Minibinder variants against a Microbacteriaceae siderophore-interacting protein

The target was a siderophore-interacting protein from Microbacteriaceae: MTNDSVLPEHADNGSFAHLGHGAHGGRHRTRVQYLLAGDETVLAEMQALAATLPLCATGRIFVEVASEADVFELSAPPRMTVTWLARSSRRGSAGSGRACARGEAVSRAARAWASEMLCDDPESAHIWLGGDERGVAETYRHLTVGLDILPDHIHGAARA

Starting minibinder: MKLKEYENELNKEIAKEYMEILVEADDKEEFRKLFKKLLSEFPSIVDILLILAHLLRELRKNYPDAPNYEEYYEALQEEIHETRSKLLSSRRN

In silico complex, binder last:
């Protein structure tokens, strides 16, 4: 009995479940991009997800941490950019004078990036959001309501 | 060295040691049995995924000429897919 070299999963649903095999989608292709965004409370999950993305993946990874001392080399596909957002070097909302709250920097960055890079092709995105519950909810609303990205393309782990 | 960098280097070393055992497997099914047994020591889906990612890299980098390379690669990819799906589904509320 010969095993098929095609991966066992070929369904079009479940964006991250679809990523690993690349054996299907033999129709006209739109550019597929990945967005991973989270804070230090989901750093382990983000590291594992980033490390298992296809080598050809494109897109952006945003990681918010408390300070620059928490930055490290995160293994990710060479065509993806990892952007670290240290709260200690940032301010909160423009003009507020307050320190950056957890989840605020990554939510702002993810929303801005998605608005620029995904607005004309929302069906081509695979997204994972994690971390502070309020930041995740704000980003999720922007992606679904503002950019019409289907919920099936968005996964994540909100933290209270 | 930060805790995350230390953990990553440890996982790389574990993957190197595991792959030395795993490349003696005769087929895909034996290979899968062996790595599942080795991975059963880890309580976390996240840790399992990280080690699987390092195993895949180790295979590609240091065992490209293994006679059963394609079977090993396929087994690792299937396990990554299955394990990652558990992570994605367990985190939604």
């Amino acid at each position: 009995m010969t095993n098929d070299s095609v991966l066992p999963e070929h369904a079009d649903n479940g964006s991250f479940a679809h990523l690993g095999h690349g054996a299907h989608g033999g129709r006209h292709r739109t550019r597929v991009q990945y967005l991973l965004a989270g804070d230090e409370t989901v750093l382990a999950e983000m590291q594992a997800l980033a490390a298992t993305l296809p080598l050809c993946a494109t897109g952006r990874i945003f990681v918010e941490v408390a300070s620059e001392a928490d930055v490290f080399e995160l293994s990710a596909p060479p065509r993806m950019t990892v952007t670290w957002l240290a709260r200690s070097s940032r301010r909160g909302s423009a003009g507020s004078g307050r320190a950056c709250a957890r989840g605020e920097a990554v939510s702002r960055a993810a929303r801005a990036w998605a608005s620029e890079m995904l607005c004309d092709d929302p069906e081509s995105a695979h997204i994972w959001l994690g971390g502070d519950e309020r930041g995740v909810a704000e980003t999720y609303r922007h992606l679904t309501v503002g950019l019409d990205i289907l919920p099936d393309h968005i996964h994540g782990a909100a933290r209270a | 060295m930060k805790l995350k960098e230390y953990e990553n280097e440890l996982n790389k070393e574990i993957a190197k040691e595991y792959m030395e055992i795993l490349v003696e497997a005769d087929d895909k099914e034996e290979f899968r049995k062996l790595f599942k047994k080795l991975l059963s020591e880890f309580p976390s889906i996240v840790d399992i995924l990280l080690i699987l990612a390092h195993l895949l890299r180790e295979l590609r980098k240091n065992y490209p000429d293994a006679p059963n390379y394609e079977e090993y690669y396929e087994a690792l990819q299937e396990e990554i897919h299955e394990t990652r799906s558990k992570l994605l589904s367990s985190r939604r509320n």

Nothing was measured at the bench; all structures and effects on binding were computed predictions.

The first variant put lysine in place of binder Leu39, a helix 2 residue with no steady target contact. Given this mutation, the model expected improved binding, and the variant became the running best. The pose shifted, but lysine made no steady contact either, leaving the gain unexplained.

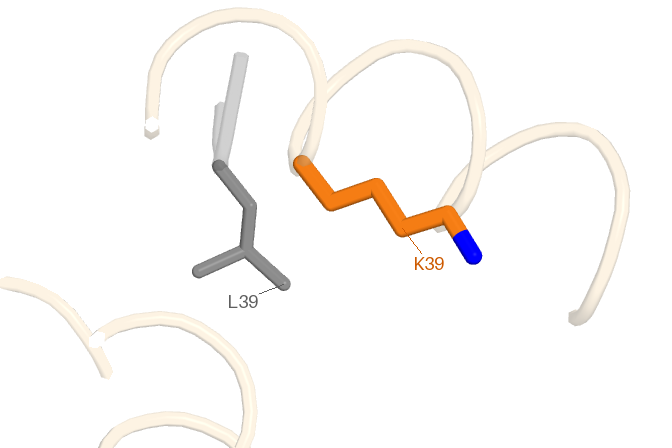
Lysine in place of Leu39, old side chain gray and new orange, with no target residue (blue in other close-ups) near enough to draw. Dashes in these pictures mark polar contacts in a single prediction; the description keeps to bonds found in a majority of the models.

Next came tyrosine in place of Leu50, leucine in place of Ala53 and lysine in place of Arg60, all in binder helix 3. Leu50 had rested on target Gln47 and Ala48, Ala53 on Ala51, and Arg60 had grazed Leu55. The predicted verdict was a large loss. The binder could not be placed reliably. Crowding against the target helix was plausible, but no single mutation could be blamed.

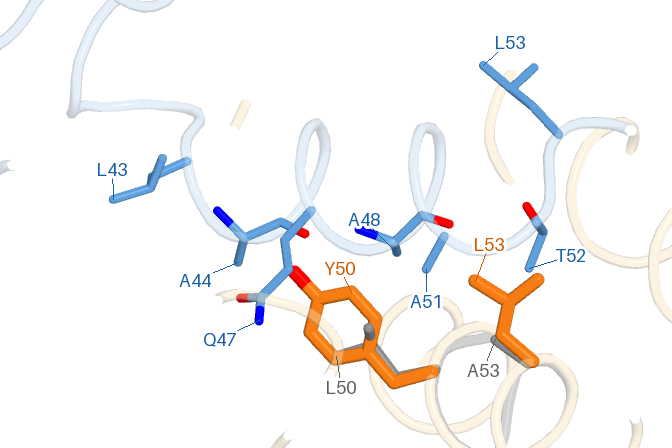
Tyrosine and leucine in place of Leu50 and Ala53, overlaid on the earlier pose near target Gln47, Ala48 and Ala51.

Phenylalanine went in place of the binder's terminal Met1, which lay against target Asp70 and Phe72. Following this mutation, the complex showed about the same predicted binding, and methionine stayed. Phenylalanine met target Val136, Ala137 and Tyr140 in a different pose, perhaps trading one hydrophobic patch for another.

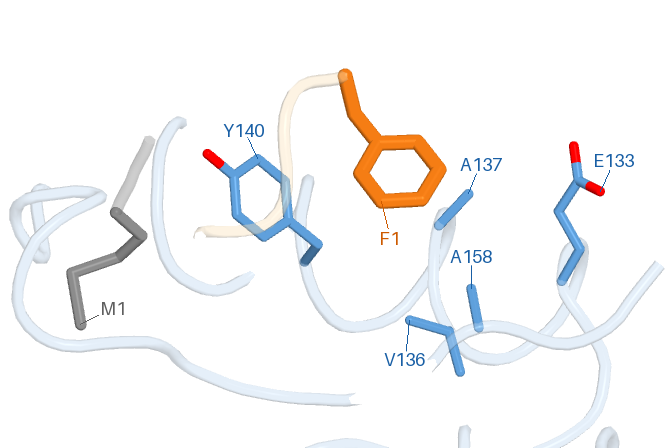
Phenylalanine in place of Met1 near target Val136, Ala137 and Tyr140, with the old binder overlaid on the new pose.

Isoleucine was tried in place of binder Leu49, which sat in helix 3 against target Ala48 and Thr52. What this did to predicted binding was weaken it greatly. No dependable pose emerged. Isoleucine is equally large but branches nearer the backbone, suggesting that shape mattered here.

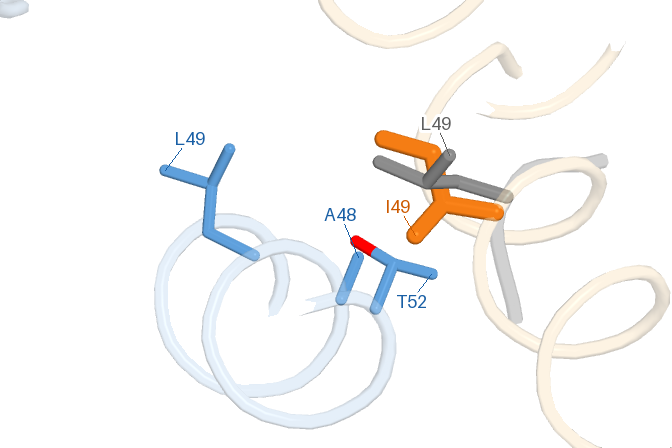
Isoleucine in place of Leu49, overlaid on the earlier pose near target Ala48, Leu49 and Thr52.

Another helix 3 variant combined proline in place of Leu49, methionine in place of Leu50 and phenylalanine in place of Arg60. The leucines had covered target Gln47, Ala48 and Thr52, while the arginine brushed Leu55. Given these mutations, the model expected sharply diminished binding. It found no trustworthy pose. Proline may have disrupted the helix, though its effect was not isolated.

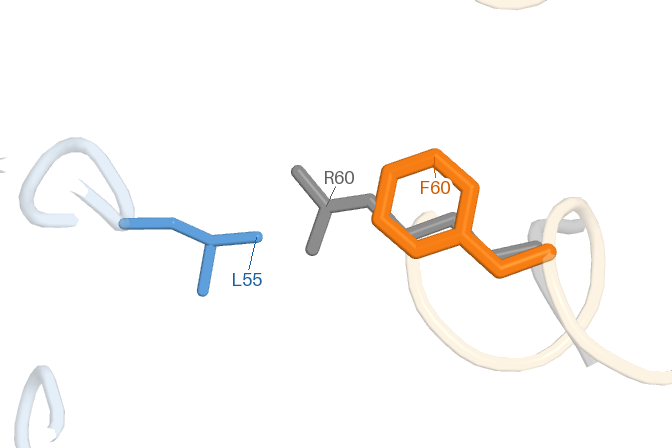
Phenylalanine in place of Arg60, overlaid on the earlier pose near target Leu55.

Lysine then went in place of binder Leu49, the neighbor of target Ala48 and Thr52. The computed verdict was a large loss. The binder's placement became uncertain, possibly because a flexible, charged side chain suited this largely nonpolar contact poorly.

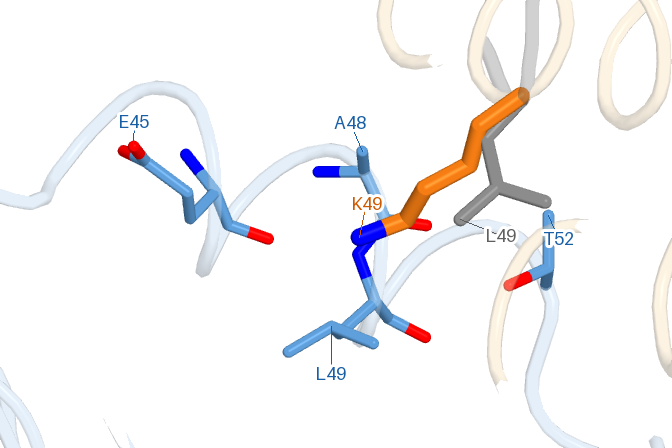
Lysine in place of Leu49, overlaid on the earlier pose near target Glu45, Ala48, Leu49 and Thr52.

Glutamine went in place of Arg91, which lay in the binder's final loop and only skimmed target Gly156 and Ala157. Following this mutation, the complex showed improved predicted binding and became the running best. Gln91 hydrogen-bonded to target Trp128 and leaned on Ala157, so the shorter, neutral amide probably fitted these strand residues better.

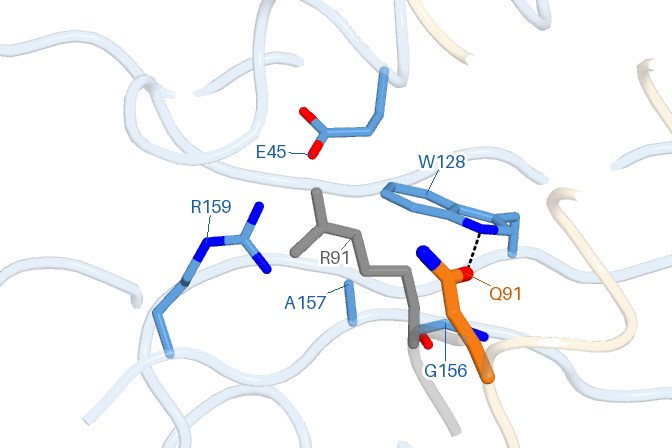
Glutamine in place of Arg91 near target Trp128, Gly156 and Ala157.

Tyrosine was tried alone in place of binder Leu50, which still met target Gln47 and Ala48. Its effect on modelled binding was to weaken it severely. No reliable pose was found, suggesting that this version of the binder could not readily accommodate the ring.

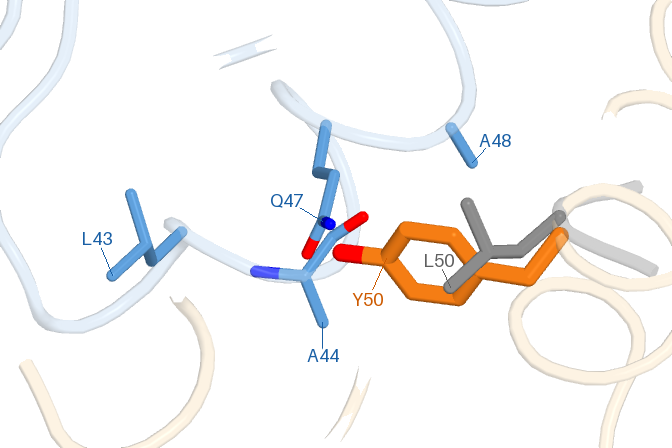
Tyrosine in place of Leu50, overlaid on the earlier pose near target Leu43, Ala44, Gln47 and Ala48.

Glycine went in place of binder Ala53, whose methyl group met target Ala51. Given this mutation, the model expected improved binding, making a new running best. Gly53 only grazed target Ala51 and Thr52. Binder Gln91 gained packing against target Trp128, while binder Arg84 lost a hydrogen bond to target Thr52. Glycine usually destabilizes helices, but removing the methyl may have eased a tight fit.

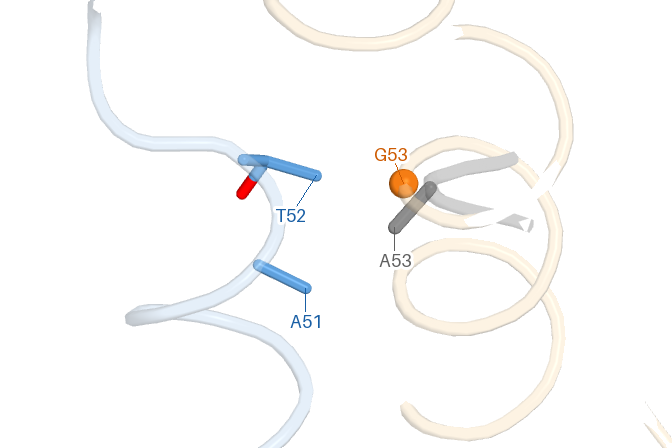
Glycine in place of Ala53 near target Ala51 and Thr52.

Phenylalanine was tried in place of Tyr69 in binder helix 4, which had no lasting target contact. The predicted verdict was neutral, and tyrosine stayed. Phenylalanine made no lasting contact either, so the hydroxyl seemed unimportant to the interface.

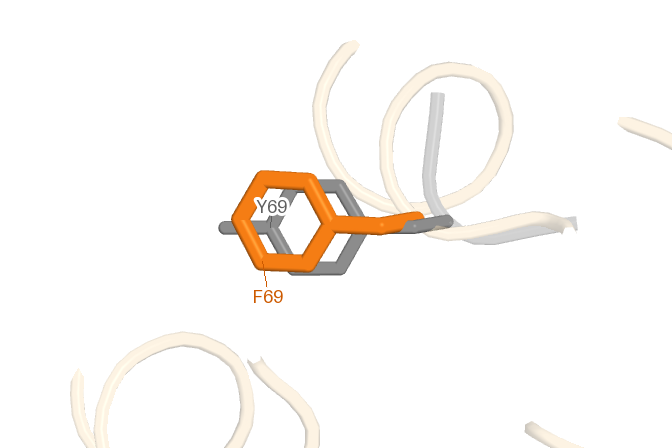
Phenylalanine in place of Tyr69, with no target residue near enough to draw.

Lysine went in place of Arg57 in binder helix 3, which lightly touched target Ser75. Following this mutation, predicted binding was essentially unchanged, and arginine stayed. Lysine hydrogen-bonded to Ser75 in a shifted pose, but such a bond may do little more than replace one to water.

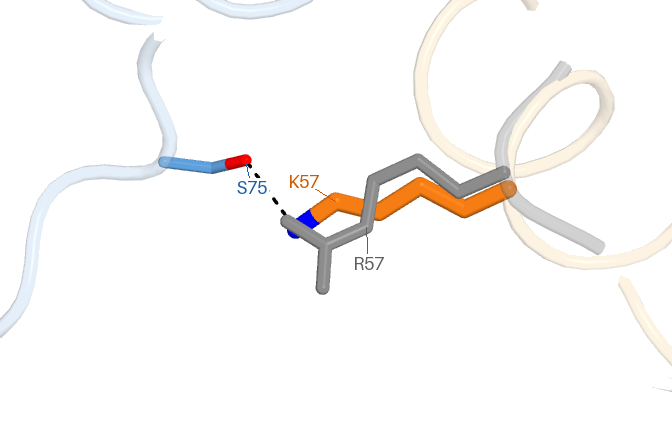
Lysine in place of Arg57 near target Ser75.

Leucine was tried in place of Lys4 in binder helix 1, which lay against target Leu43 and Phe72 and hydrogen-bonded to Gln47. What this did to predicted binding was weaken it. Leucine met target Leu43, Ala44 and Gln47, and binder Met1 also reached Leu43. This packing apparently did not repay the lost hydrogen bond and Phe72 contact.

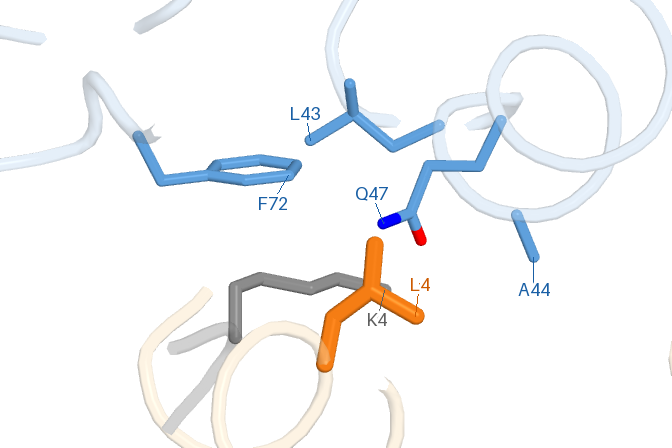
Leucine in place of Lys4 near target Leu43, Ala44, Gln47 and Phe72.

Arginine went in place of Leu56, a binder helix 3 residue without steady target contact. Given this mutation, the model expected roughly unaltered binding, and the running best stood. Yet in a shifted pose, arginine hydrogen-bonded to the backbone of target Ala51 and Leu53 and lay along Thr52 and Leu55. The cost of stripping water from its charge may have offset these contacts.

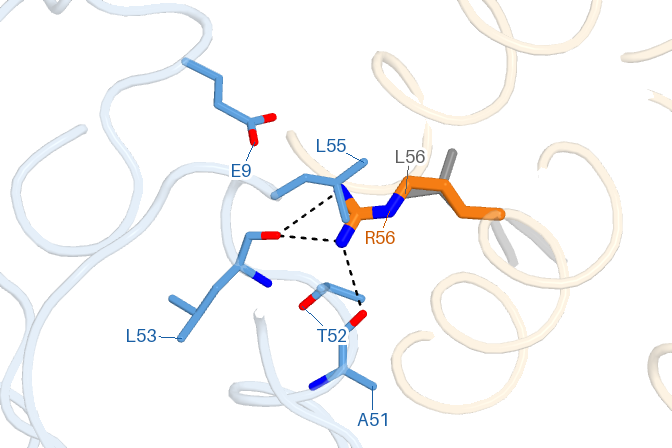
Arginine in place of Leu56 near target Ala51, Thr52, Leu53 and Leu55.

The next variant carried tryptophan in place of Lys2, threonine in place of Gly53 and leucine in place of Gln91. Lys2, in helix 1, had no steady partner; Gly53 grazed target Ala51 and Thr52, and Gln91 engaged target Trp128 and Ala157. The computed verdict was a large loss.

In a shifted pose, Trp2 found no partner, Thr53 met target Ala51, and Leu91 lay among target Leu129, Val136, Tyr140, His155 and Gly156. Binder Arg84 gained packing and a hydrogen bond with target Thr52, the backbone of binder Leu87 bonded to target Trp128, and binder Arg60 left target Leu55. Added bulk at 53 or the missing amide at 91 could have contributed, but neither was isolated.

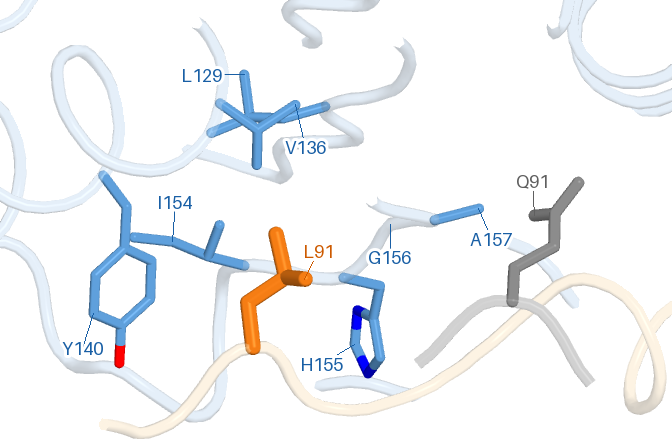
Leucine in place of Gln91 near target Leu129, Val136, Tyr140 and His155, with the old binder overlaid on the new pose.

Proline went in place of Leu88 in binder helix 4, which rested on target His155. Following this mutation, the complex showed badly impaired predicted binding. The pose shifted, and the proline's backbone hydrogen-bonded to target Asn13. Binder Val46 lost target Glu45, and binder Gln91 lost target Trp128. Proline probably distorted the helix end that positioned Gln91.

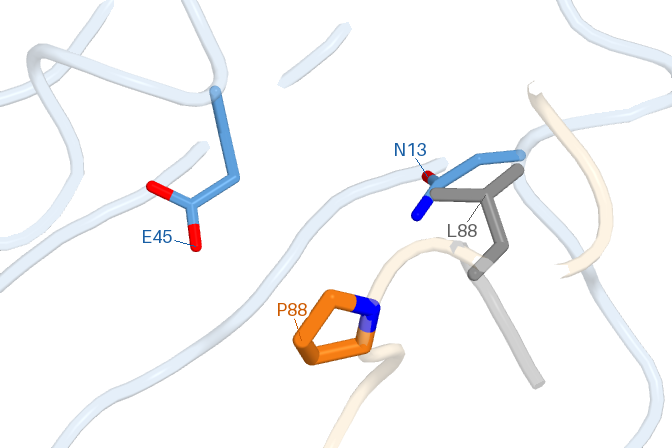
Proline in place of Leu88 near target Asn13 and Glu45, with the old binder overlaid on the new pose.

Leucine in place of Lys4 and arginine in place of Leu56 returned, now with methionine in place of His54 in helix 3. Only Lys4 had held steady contacts, with target Leu43, Gln47 and Phe72. Their joint effect on predicted binding was to strengthen it, and all three entered the running best.

The pose shifted, with Leu4 on target Leu43 and Phe72, while Arg56 repeated its backbone bonds and packing. Met54 made no steady contact, and binder Gln91 lost its packing against target Trp128. Neither Leu4 nor Arg56 had helped alone, and Met54 was never tried alone, so the gain could have come from Met54 or from the combination.

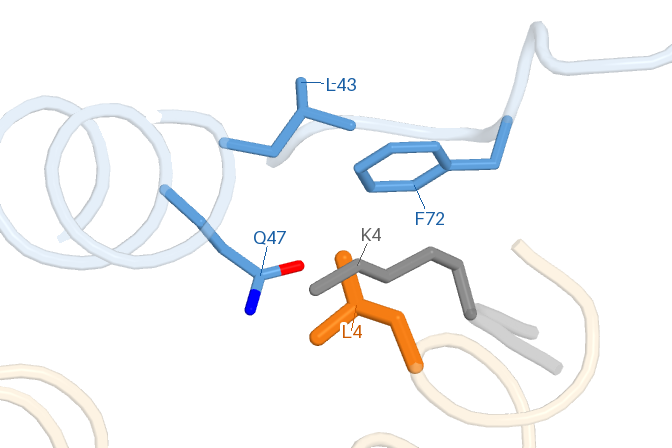
Leucine in place of Lys4 near target Leu43, Gln47 and Phe72.

On this background, tyrosine again went in place of binder Leu50, still against target Gln47 and Ala48. Given this mutation, the model expected about the same binding, and leucine stayed. Tyrosine kept both contacts in a shifted pose. The intervening mutations, perhaps Gly53, may have made room for a previously costly ring.

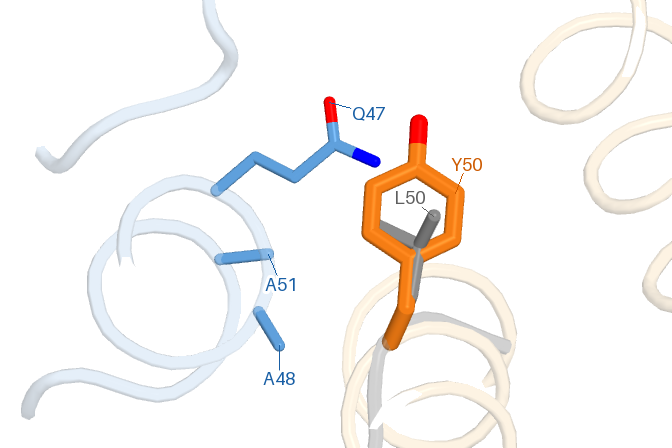
Tyrosine in place of Leu50 near target Gln47, Ala48 and Ala51.

Glutamine went in place of Glu5 in binder helix 1, which lay against target Phe72. The predicted verdict was neutral, and glutamate stayed. Glutamine kept the contact, suggesting that it did not depend on charge.

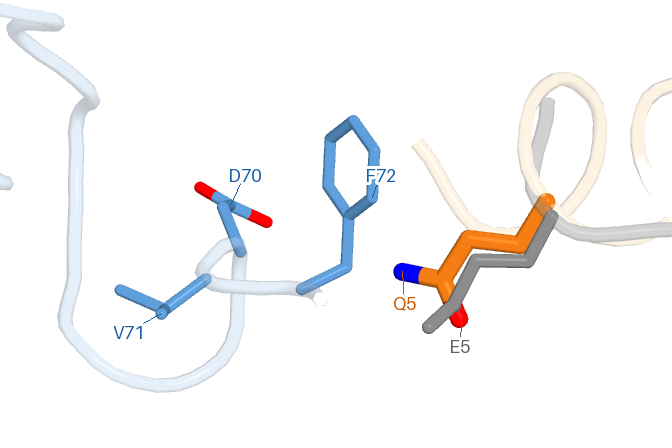
Glutamine in place of Glu5 near target Asp70, Val71 and Phe72.

The overall best carried Leu4, Lys39, Gly53, Met54, Arg56 and Gln91. It had a confidently modelled interface and was predicted to bind far better than the start.

Final minibinder: MKLLEYENELNKEIAKEYMEILVEADDKEEFRKLFKKLKSEFPSIVDILLILGMLRRELRKNYPDAPNYEEYYEALQEEIHETRSKLLSSQRN

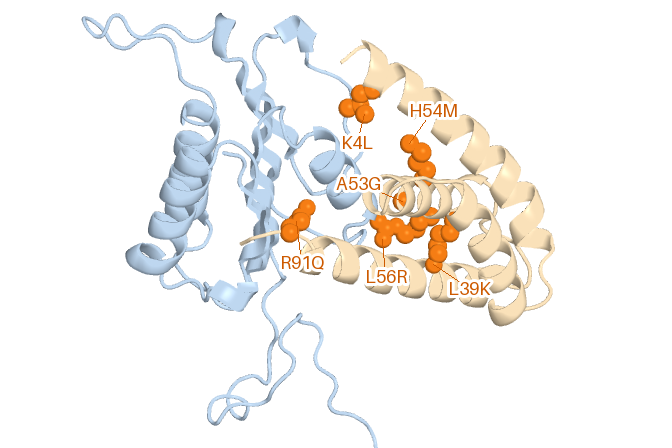
The whole final complex, target pale blue and binder pale orange, with side chains that differ from the start as orange spheres.

The predictions favored a binder that covered the target helix from Leu43 to Thr52 with aliphatic side chains, supplied by binder Val46, Leu49, Leu50, Ile80 and Leu87. Position 49 preferred leucine, and position 53 did best with glycine. Around this core, binder Arg56 and Arg84 bonded to the target backbone, Asn8 bonded to target Gln47, and Arg60 rested on target Leu55. Binder Leu4 and Glu5 covered target Phe72, although Leu4 was favored only alongside Met54 and Arg56. At the target's strands, the model favored leucine at binder position 88 against His155, and glutamine at 91 bonding to Trp128.

The predictions argued against isoleucine or lysine at binder position 49 and proline in the contacting helices. Tyrosine at 50 was at best tolerated, depending on the rest of the binder. Larger residues at 53 also looked risky, though they were tried only alongside other mutations.